Designing a minibinder against plant SEH1

The target was protein SEH1 from flowering plants (Mesangiospermae).

Target sequence: MAERKVAELGPGAACCGWNHCGRRFAAGAVDGSVSVYDLDASPSSKWQAHEHAILNVVWLPSEYGDAIACVCSDGTLSLWEEVAVDGQVKVFELLDSLELDRWQLQAEFQNIADPVSRFGKPACTSASLAWNPRRGGSQQASFAIGFNSDSPHFNCCKIWEFEEAHQRWLPLVELGSPDDKGDAVCAVAWAPNIGRPYEIIAVATCKAIAIWYVGLNSDSDGGPSTENVAVLSGHDGEVWQLEWDMGGMTLASTGGDGMIKLWQANLDGVWHEKAVLDCTGSHN

Starting binder, 88 residues: GDLSDEELFILRTFYRMMQKFVKKVLRKANKKYPEDEREKVQKAYNKILEFLAKANESDEDIFKLFKLFKSNSHLRKFMKDALKEKKR

In silico complex, binder last:
């Protein structure tokens, strides 16, 4: 089999994210640049998205086309959308010379970790972002974001929602205590919702996985209720990933211990470990 | 054979775990490896990306990836070593 160079691992590469079908991925670098690779031999793209380190790149849900969110260490989040090639006549009339920017900035958010500016600038080393996977035209776009920083006040997972009436993104709620016990967030996952009147979000830290219900009770002023309904023991090691099944009822977690664990709530609403798969096993 | 919905979910989770391995390789590269180690990391990175692209074509291919991974102790050890960054 001939050796093939799919993508060059450049200096300062720090994060990546895969699109919905797994055929493309985006990589962010400490210099603020972002690269997009297509594993089916399409040309890669690279551009300067920010002036500071990219903490994470996340693809938006597929109904938005191929678009990505970039989280920058300076607290900025940007949204980029790929420009369709079949619209070239309009692109040539608007773009400088023959340099075609395939990725266009669609939105930019300042201070997403501390939108009220209660504290100084965070020193973040990574960020985790999960989009609400809903597929309805009538529901507003939303995402959850959590940080790994040296400032515990910034580490809590926060939910942002797009307000279509005023064409702006607003912070909706914070998951966790604003007190001094803000463990660094390693992963966030937003459960698909096929009929629940509330949302379920899983948030992993180095110690545990918290299950949050959002909107379970009647809202008070300015936001939906939040309730931490479970704290799962997680993994012996860093939690790498959280993922929900298609029904939003089973949570999978993976960690540095090489385990895949499944979690479910029983009929009494108590969350428990349903299954464990040891991917490092020496058996067989 | 036919896989249950739970088994398919586990295989999809494993596939995404391999994607997370690529993220860990990127983090290790950011620690400024010596030049000769960087080339080894780049080769491993490219092999994993190529493998993931091929395996994404069907659930059957993901199942073959899972079986290959379970039978290859060197690949499992490499992934485990590359992902060890704690304990703290």
């Amino acid at each position: 089999m001939a050796e093939r160079k799919v993508a060059e691992l450049g200096p300062g590469a720090a994060c990546c994210g895969w699109n919905h079908c797994g055929r493309r991925f985006a990589a962010g670098a400490v210099d603020g640049s972002v690269s997009v690779y297509d594993l089916d031999a399409s040309p890669s793209s690279k551009w300067q998205a920010h002036e500071h380190a990219i903490l994470n790149v996340v693809w938006l849900p597929s109904e938005y086309g191929d678009a990505i969110a970039c989280v920058c260490s300076d607290g900025t989040l940007s949204l980029w959308e790929e420009v369709a090639v079949d619209g070239q006549v309009k692109v040539f009339e608007l773009l400088d010379s023959l340099e075609l920017d395939r990725w266009q900035l669609q939105a930019e958010f300042q201070n997403i970790a501390d939108p009220v500016s209660r504290f100084g600038k965070p020193a973040c080393t990574s960020a985790s972002l999960a989009w609400n996977p809903r597929r309805g035209g009538s529901q507003q776009a939303s995402f959850a974001i959590g940080f790994n920083s040296d400032s515990p006040h910034f580490n809590c997972c926060k939910i942002w929602e797009f307000e279509e009436a005023h064409q702006r993104w607003l912070p909706l709620v914070e998951l966790g205590s604003p007190d001094d016990k803000g463990d660094a967030v390693c992963a966030v996952a937003w459960a698909p919702n096929i009929g629940r009147p509330y949302e379920i979000i899983a948030v992993a830290t180095c110690k545990a996985i918290a299950i949050w219900y959002v909107g379970l009770n009647s809202d008070s002023d300015g936001g939906p209720s939040t309730e931490n309904v479970a704290v799962l023991s997680g993994h012996d090691g860093e939690v790498w990933q959280l993922e929900w099944d298609m029904g939003g009822m089973t949570l999978a977690s993976t960690g540095g211990d090489g385990m895949i664990k499944l979690w479910q709530a029983n009929l009494d609403g108590v969350w428990h470990e349903k299954a464990v798969l040891d991917c490092t096993g020496s058996h067989n | 054979g036919d896989l249950s919905d739970e088994e398919l979910f586990i295989l999809r989770t494993f596939y995404r775990m391999m994607q997370k391995f690529v993220k860990k390789v990127l983090r290790k590269a950011n620690k400024k490896y010596p030049e000769d180690e960087r080339e080894k990391v780049q080769k491993a990175y490219n092999k994993i990306l190529e493998f993931l692209a091929k395996a994404n074509e069907s659930d059957e291919d993901i199942f073959k990836l899972f079986k290959l991974f379970k039978s290859n102790s060197h690949l499992r050890k490499f992934m485990k070593d590359a992902l060890k960054e704690k304990k703290r």

Every structure and binding effect described here was predicted by a model, and none was measured.

The first variant made two replacements in the binder's helix 1, T13Y and L26V. The starting design had no reliable placement on the target, so neither old residue had known partners. Predicted binding came out weaker than for the start. The variant found no reliable placement either, leaving no contacts to explain the drop, and it was discarded.

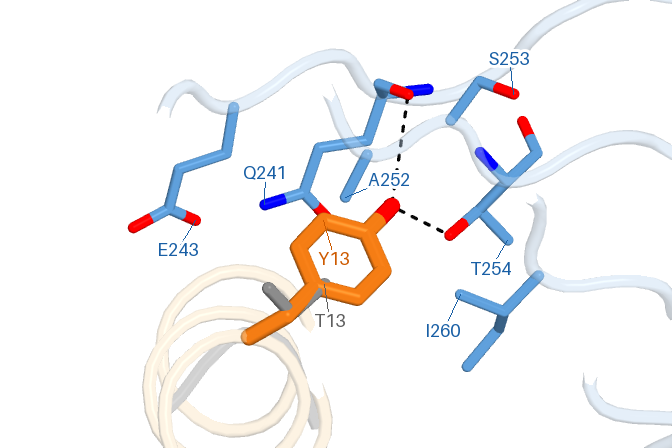
T13Y near target Glu243, Ala252 and Ile260, with the old side chain gray, the new one orange and target residues blue. The close-ups each come from a single predicted structure, whose polar contacts are dashed; only those that persist from model to model count as bonds in the text.

Next came R27E and A29S, also in helix 1 and also without known partners. The complex was predicted to form about as readily as before. Its geometry remained uncertain, so we learned little from the charge reversal or the added hydroxyl, and the start stayed in place.

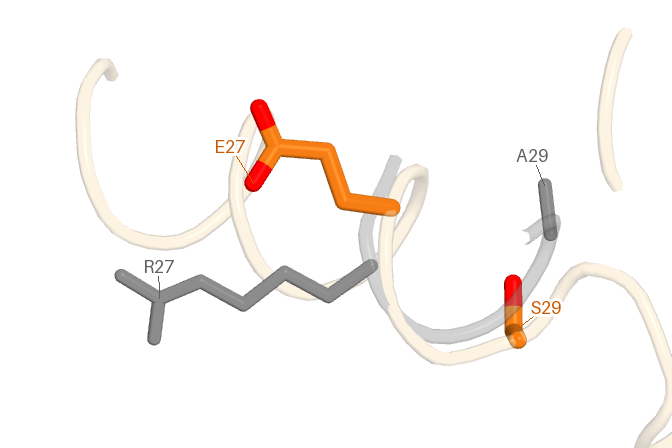
R27E and A29S, with the old binder laid onto the new pose and no target residue close enough to draw.

We then turned to R16K and N30Q, in the same helix of the still unplaced binder. From what the model said, the pair likely enhanced binding. A defined complex appeared, in which Lys16 formed a salt bridge with target Glu243 and Gln30 grazed target Gly12 and Ala13. Lysine may have fitted beside that acid better than arginine, although the two replacements were never separated. This became the best design so far.

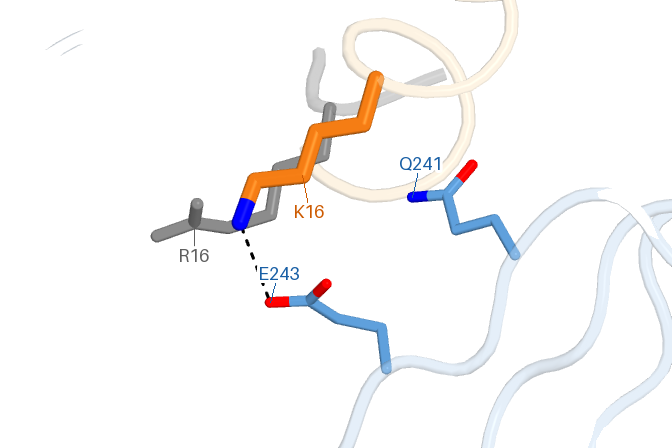
R16K beside target Gln241 and Glu243.

M17K changed a helix 1 methionine that lay against target Trp240, Thr254, Gly258 and Ile260, with a backbone hydrogen bond to Gln241. What it did to predicted binding was weaken it sharply. The binder no longer settled into a dependable position. Lysine is about as long as methionine, but burying its charge on this largely nonpolar patch was probably too costly. Met17 stayed.

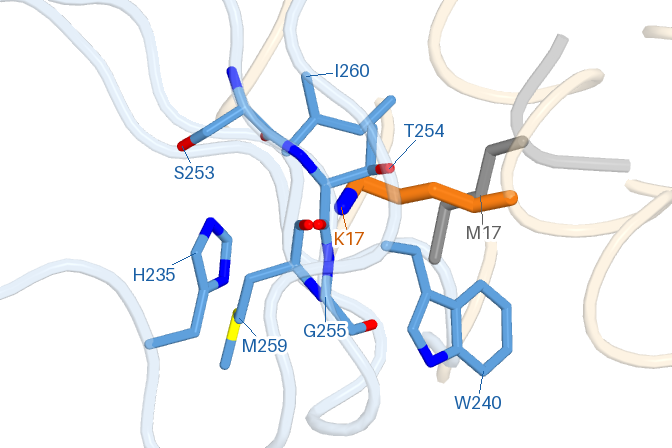
M17K laid onto the earlier design's pose, near target Trp240, Thr254 and Ile260.

One helical turn away, T13V replaced a threonine resting on the target's strand residues Ala252 and Ile260. With the best design so far as the baseline, it raised predicted affinity. Valine held those contacts and also packed against target Glu243. It has nearly the shape of threonine, with a methyl in place of the hydroxyl, so the gain plausibly came from removing a polar group from a greasy site. Val13 was carried forward.

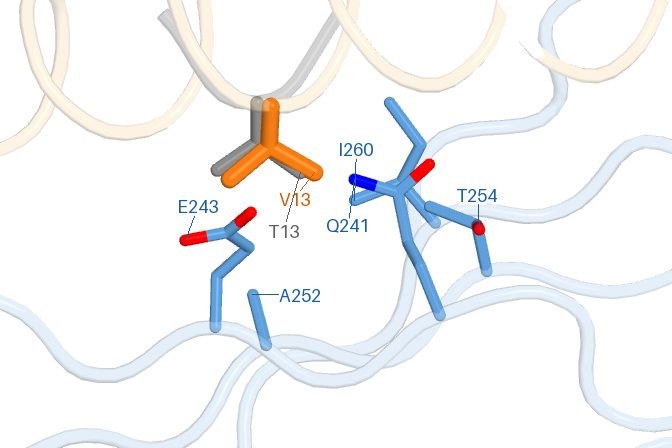
T13V among target Glu243, Ala252 and Ile260.

In helix 2 we had A53K and N56G. Binder Ala53 sat against target Trp18, while Asn56 only brushed Trp18 and Gly22. With this pair, modelled binding came out stronger. Lys53 reached target Val6 as well as Trp18, and Gly56 had no lasting contact. Lysine's long hydrocarbon stem may have covered surface that alanine could not, though losing the asparagine could also have mattered. Both were kept.

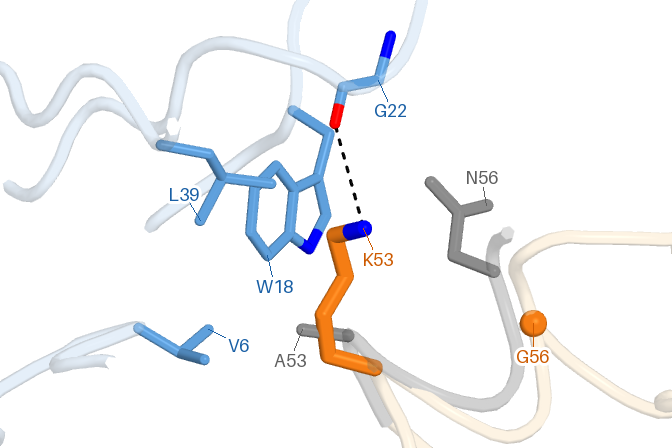
A53K and N56G near target Val6, Trp18 and Gly22.

Back in helix 1, the next variant combined K23E and L26N. Lys23 had skimmed target Cys16, and Leu26 had no consistent partner. The complex was predicted to form more readily. Glu23 lay against target Ala14 and Cys15, and Asn26 lightly met Ala13. Elsewhere, binder Tyr15 gained a hydrogen bond to target Trp18, and binder Glu57 came to rest on target Leu39. The benefit may therefore have involved a small resettling of the whole binder. Both replacements stayed.

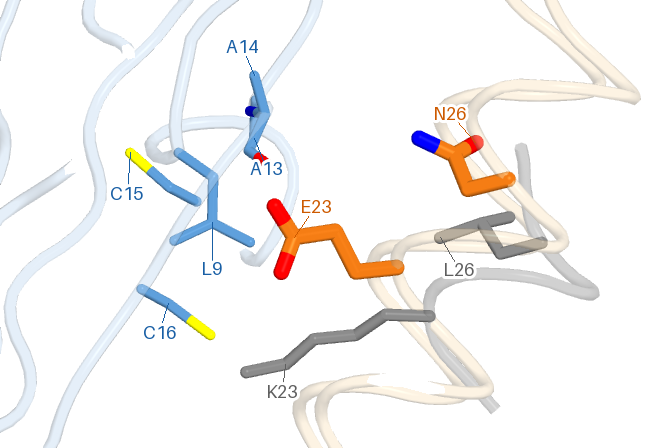
K23E and L26N beside target Ala13, Ala14, Cys15 and Cys16.

L49M and K53I followed in helix 2, where Leu49 touched target Leu9 and Lys53 touched target Trp18. According to the model, they likely enhanced binding. Met49 extended to Cys16 while keeping Leu9, and Ile53 nestled against Leu9, Trp18 and Phe25. Binder Asn46 also gained a hydrogen bond to the backbone of target Leu9. This hydrophobic cluster probably welcomed fuller nonpolar packing, though neither replacement can take the credit alone. The variant became the best design so far.

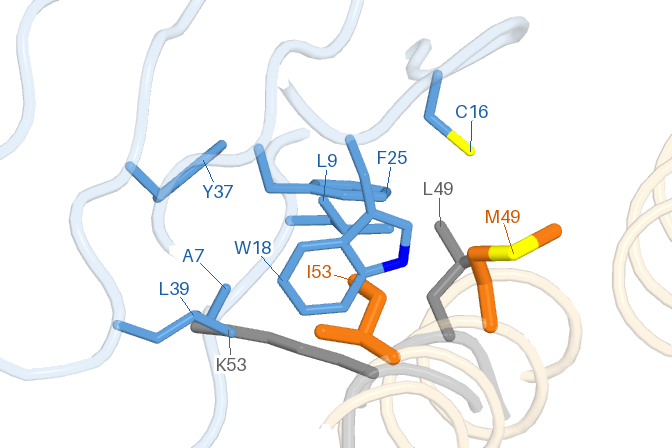
K53I and L49M against target Leu9, Cys16, Trp18 and Phe25.

Then came Q19M in helix 1 and K70Q in helix 3. Gln19 grazed target Cys16, Trp18 and Phe25, and Lys70 hydrogen-bonded to the backbone of target Asp278, Gly281 and His283. The pair left predicted binding essentially as it was. Met19 packed against Phe25, but Gln70 only brushed target Asn284. Binder Phe9 also lost target Leu262, and binder Glu57 lost its salt bridge to target Arg4. Gains and losses may have cancelled, and neither replacement was adopted.

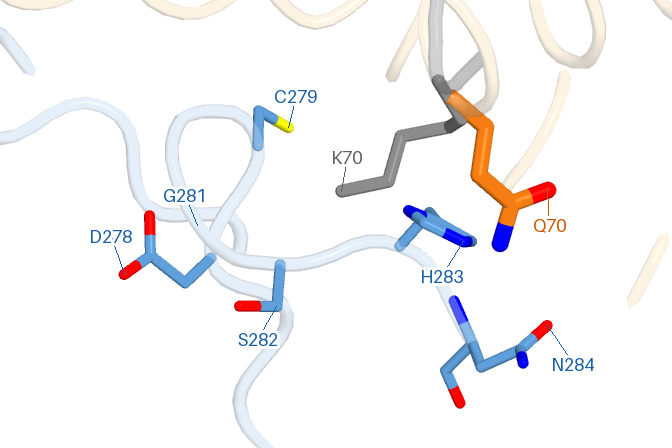
K70Q near target Asp278, Gly281, His283 and Asn284.

F14H and M17Q altered two helix 1 residues that touched target Cys279, with Met17 also holding its site by Trp240 and Ile260. Against the best design so far, they lowered predicted affinity greatly. His14 touched Ile260 and Cys279, but Gln17 lost Trp240, Gly258 and the backbone bond to Gln241. New hydrogen bonds from binder Asn72 and Ser73 to the target's backbone did not compensate. Histidine may have shared the blame, but alongside M17K the result suggested that position 17 needed a nonpolar side chain. Both were rejected.

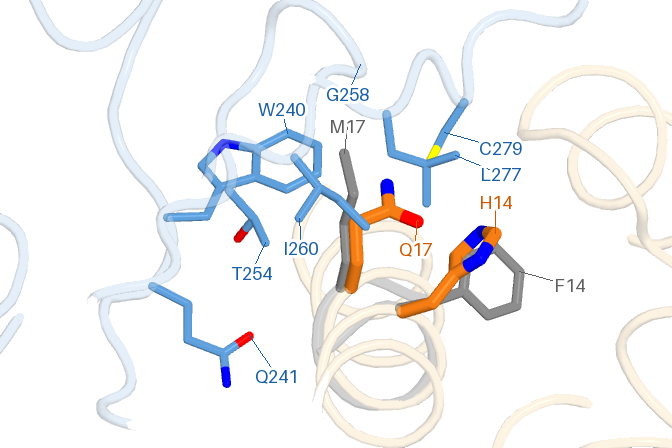
M17Q and F14H near target Trp240, Thr254, Ile260 and Cys279.

The next variant carried N46T in helix 2 and K80R in helix 4. Asn46 hydrogen-bonded to the backbone of target Leu9 and Gly10, and Lys80 leaned on target Thr280. Computed binding came out about equal to the best design so far. Thr46 still touched Leu9 but lost those bonds, while Arg80 gained one to the Thr280 backbone and binder Lys70 lost some of its own. Such polar contacts with loops may have been worth little, given competition from water. The pair was set aside.

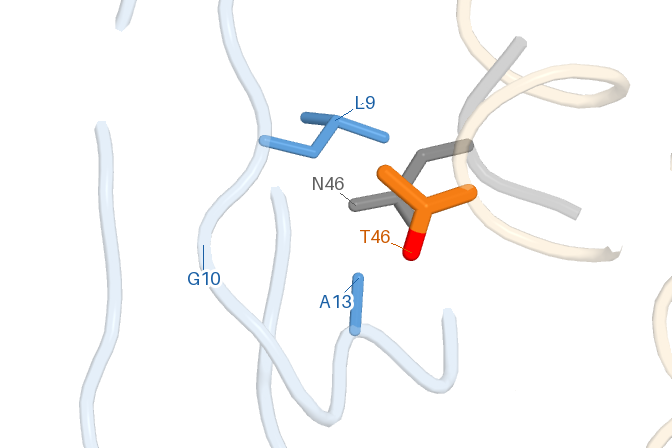
N46T beside target Leu9, Gly10 and Ala13.

Y45F removed the hydroxyl from a helix 2 tyrosine lying on target Ala13. The complex was expected to form about as readily as before. Phenylalanine made the same contact, suggesting that the hydroxyl added little. Tyr45 was retained.

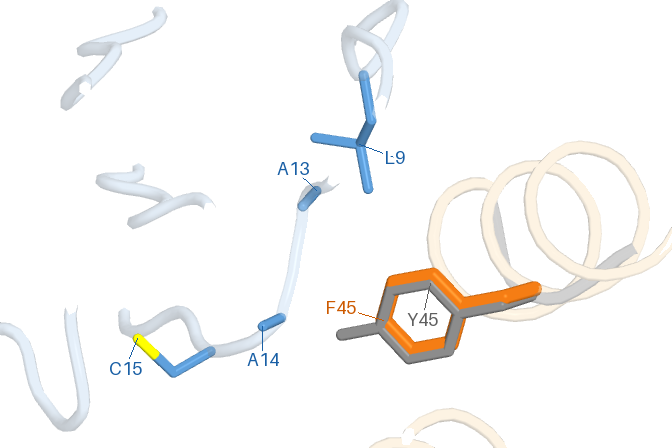
Y45F near target Leu9, Ala13 and Cys15.

V13S and K16W revisited helix 1, where Val13 packed on target Glu243, Ala252 and Ile260, and Lys16 paired with Glu243. The model indicated that they likely diminished binding severely. Ser13 made only glancing contacts. Trp16 lay against target Gln241 and Glu243 but could form no salt bridge, and binder Met17 lost its backbone bond to Gln241. An underfilled hydrophobic site and a lost charge pair could each have contributed. Neither replacement was kept.

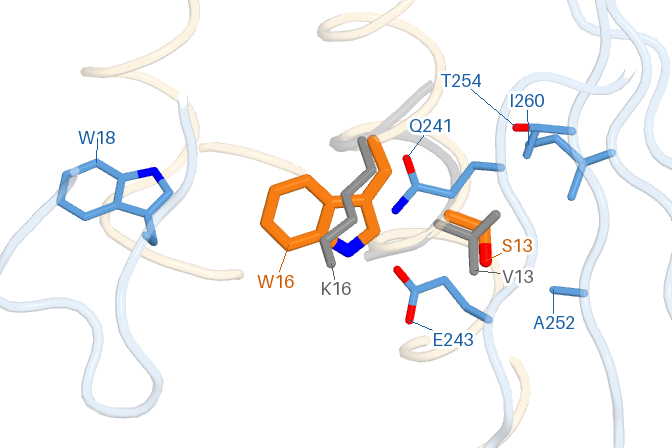
V13S and K16W near target Gln241, Glu243, Ala252 and Ile260.

Earlier in that helix we had F9M and I10V. Phe9 spanned target Glu243, Trp244, Asp245, Ala252 and Leu262, and Ile10 touched Leu262. Their predicted effect was to weaken binding. Val10 still reached Leu262, but Met9 traded Glu243 and Leu262 for Thr250 and Leu251, while binder Met17 lost target Ile260 and its bond to Gln241. The larger original side chains may have seated the helix better, and both stayed.

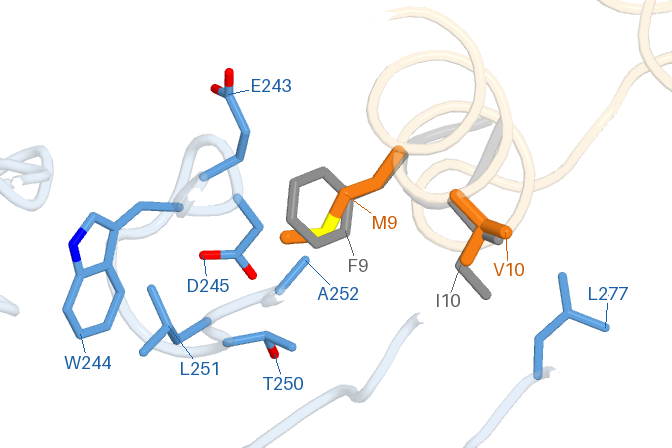
F9M and I10V near target Trp244, Asp245, Thr250 and Ala252.

F21L in helix 1 came with I53A in helix 2. Phe21 rested on target Trp240, and Ile53 on target Leu9, Trp18 and Phe25. Relative to the best design so far, the pair lowered predicted affinity. Leu21 kept its partner, but Ala53 merely skimmed Val6 and Trp18, and binder Met49 lost target Cys16. Emptying that cluster was a plausible cause, consistent with the earlier gains from larger residues at 53, though losing the ring at 21 may also have hurt. The variant was dropped.

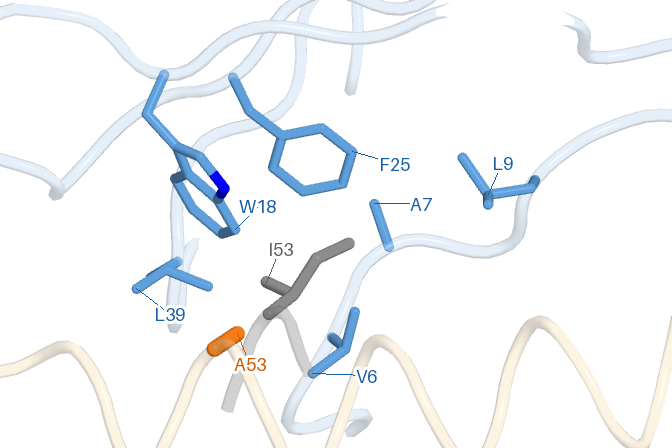
I53A near target Val6, Leu9, Trp18 and Phe25.

E57V replaced a helix 2 glutamate that formed a salt bridge with target Arg4 and touched Leu39. Predicted binding came out about the same. Valine packed against Arg4, Trp18 and Leu39, perhaps making up for the lost charge pair. Glu57 was retained.

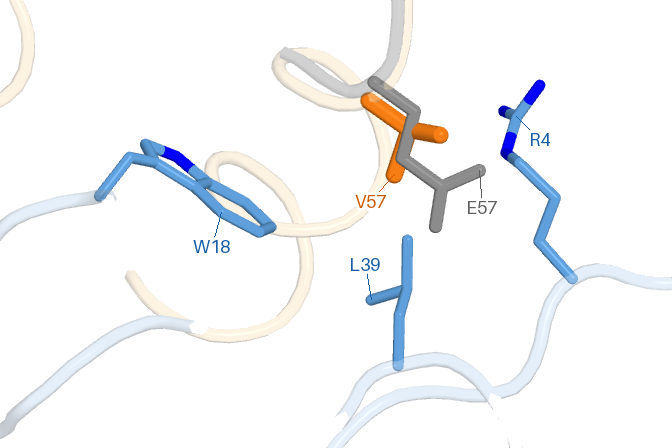
E57V among target Arg4, Trp18 and Leu39.

The best design overall was thus the one reached with L49M and K53I. It differed from the start by T13V, R16K, K23E, L26N, N30Q, L49M, A53I and N56G, and was predicted to bind far better, with a confidently modelled interface.

Final sequence: GDLSDEELFILRVFYKMMQKFVEKVNRKAQKKYPEDEREKVQKAYNKIMEFLIKAGESDEDIFKLFKLFKSNSHLRKFMKDALKEKKR

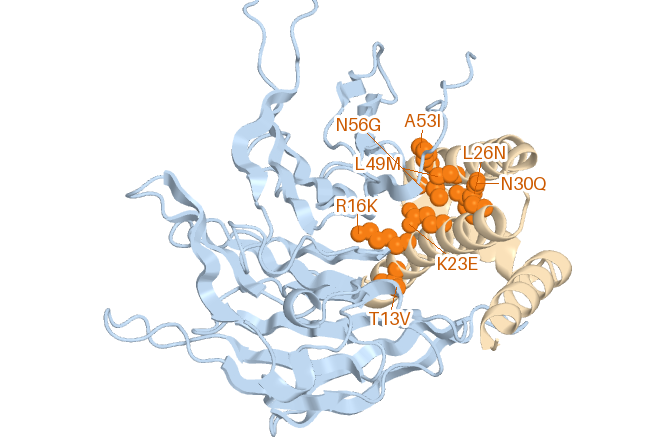
The whole final complex, with the target pale blue, the binder pale orange and side chains that differ from the start as orange spheres.

So what did this target want? Above all, the predictions favored nonpolar binder side chains along the target's strands around Trp240, Ala252, Ile260 and Leu262. The clearest cases were methionine at 17 and a compact valine at 13, each supported by a single replacement. Paired replacements also favored keeping Phe9, Ile10, Phe14 and Phe21, along with Lys16 opposite target Glu243. On a second patch, around target Leu9, Cys16, Trp18 and Phe25, the model preferred substantial hydrophobic residues in helix 2, namely Met49 and Ile53.

Binder positions 45 and 57 were more forgiving, as apparently were 46, 70 and 80. The predictions argued against charged or polar residues at 17 and, less directly, against serine or bulky tyrosine at 13, giving up the positive charge at 16, and shrinking 53 to alanine.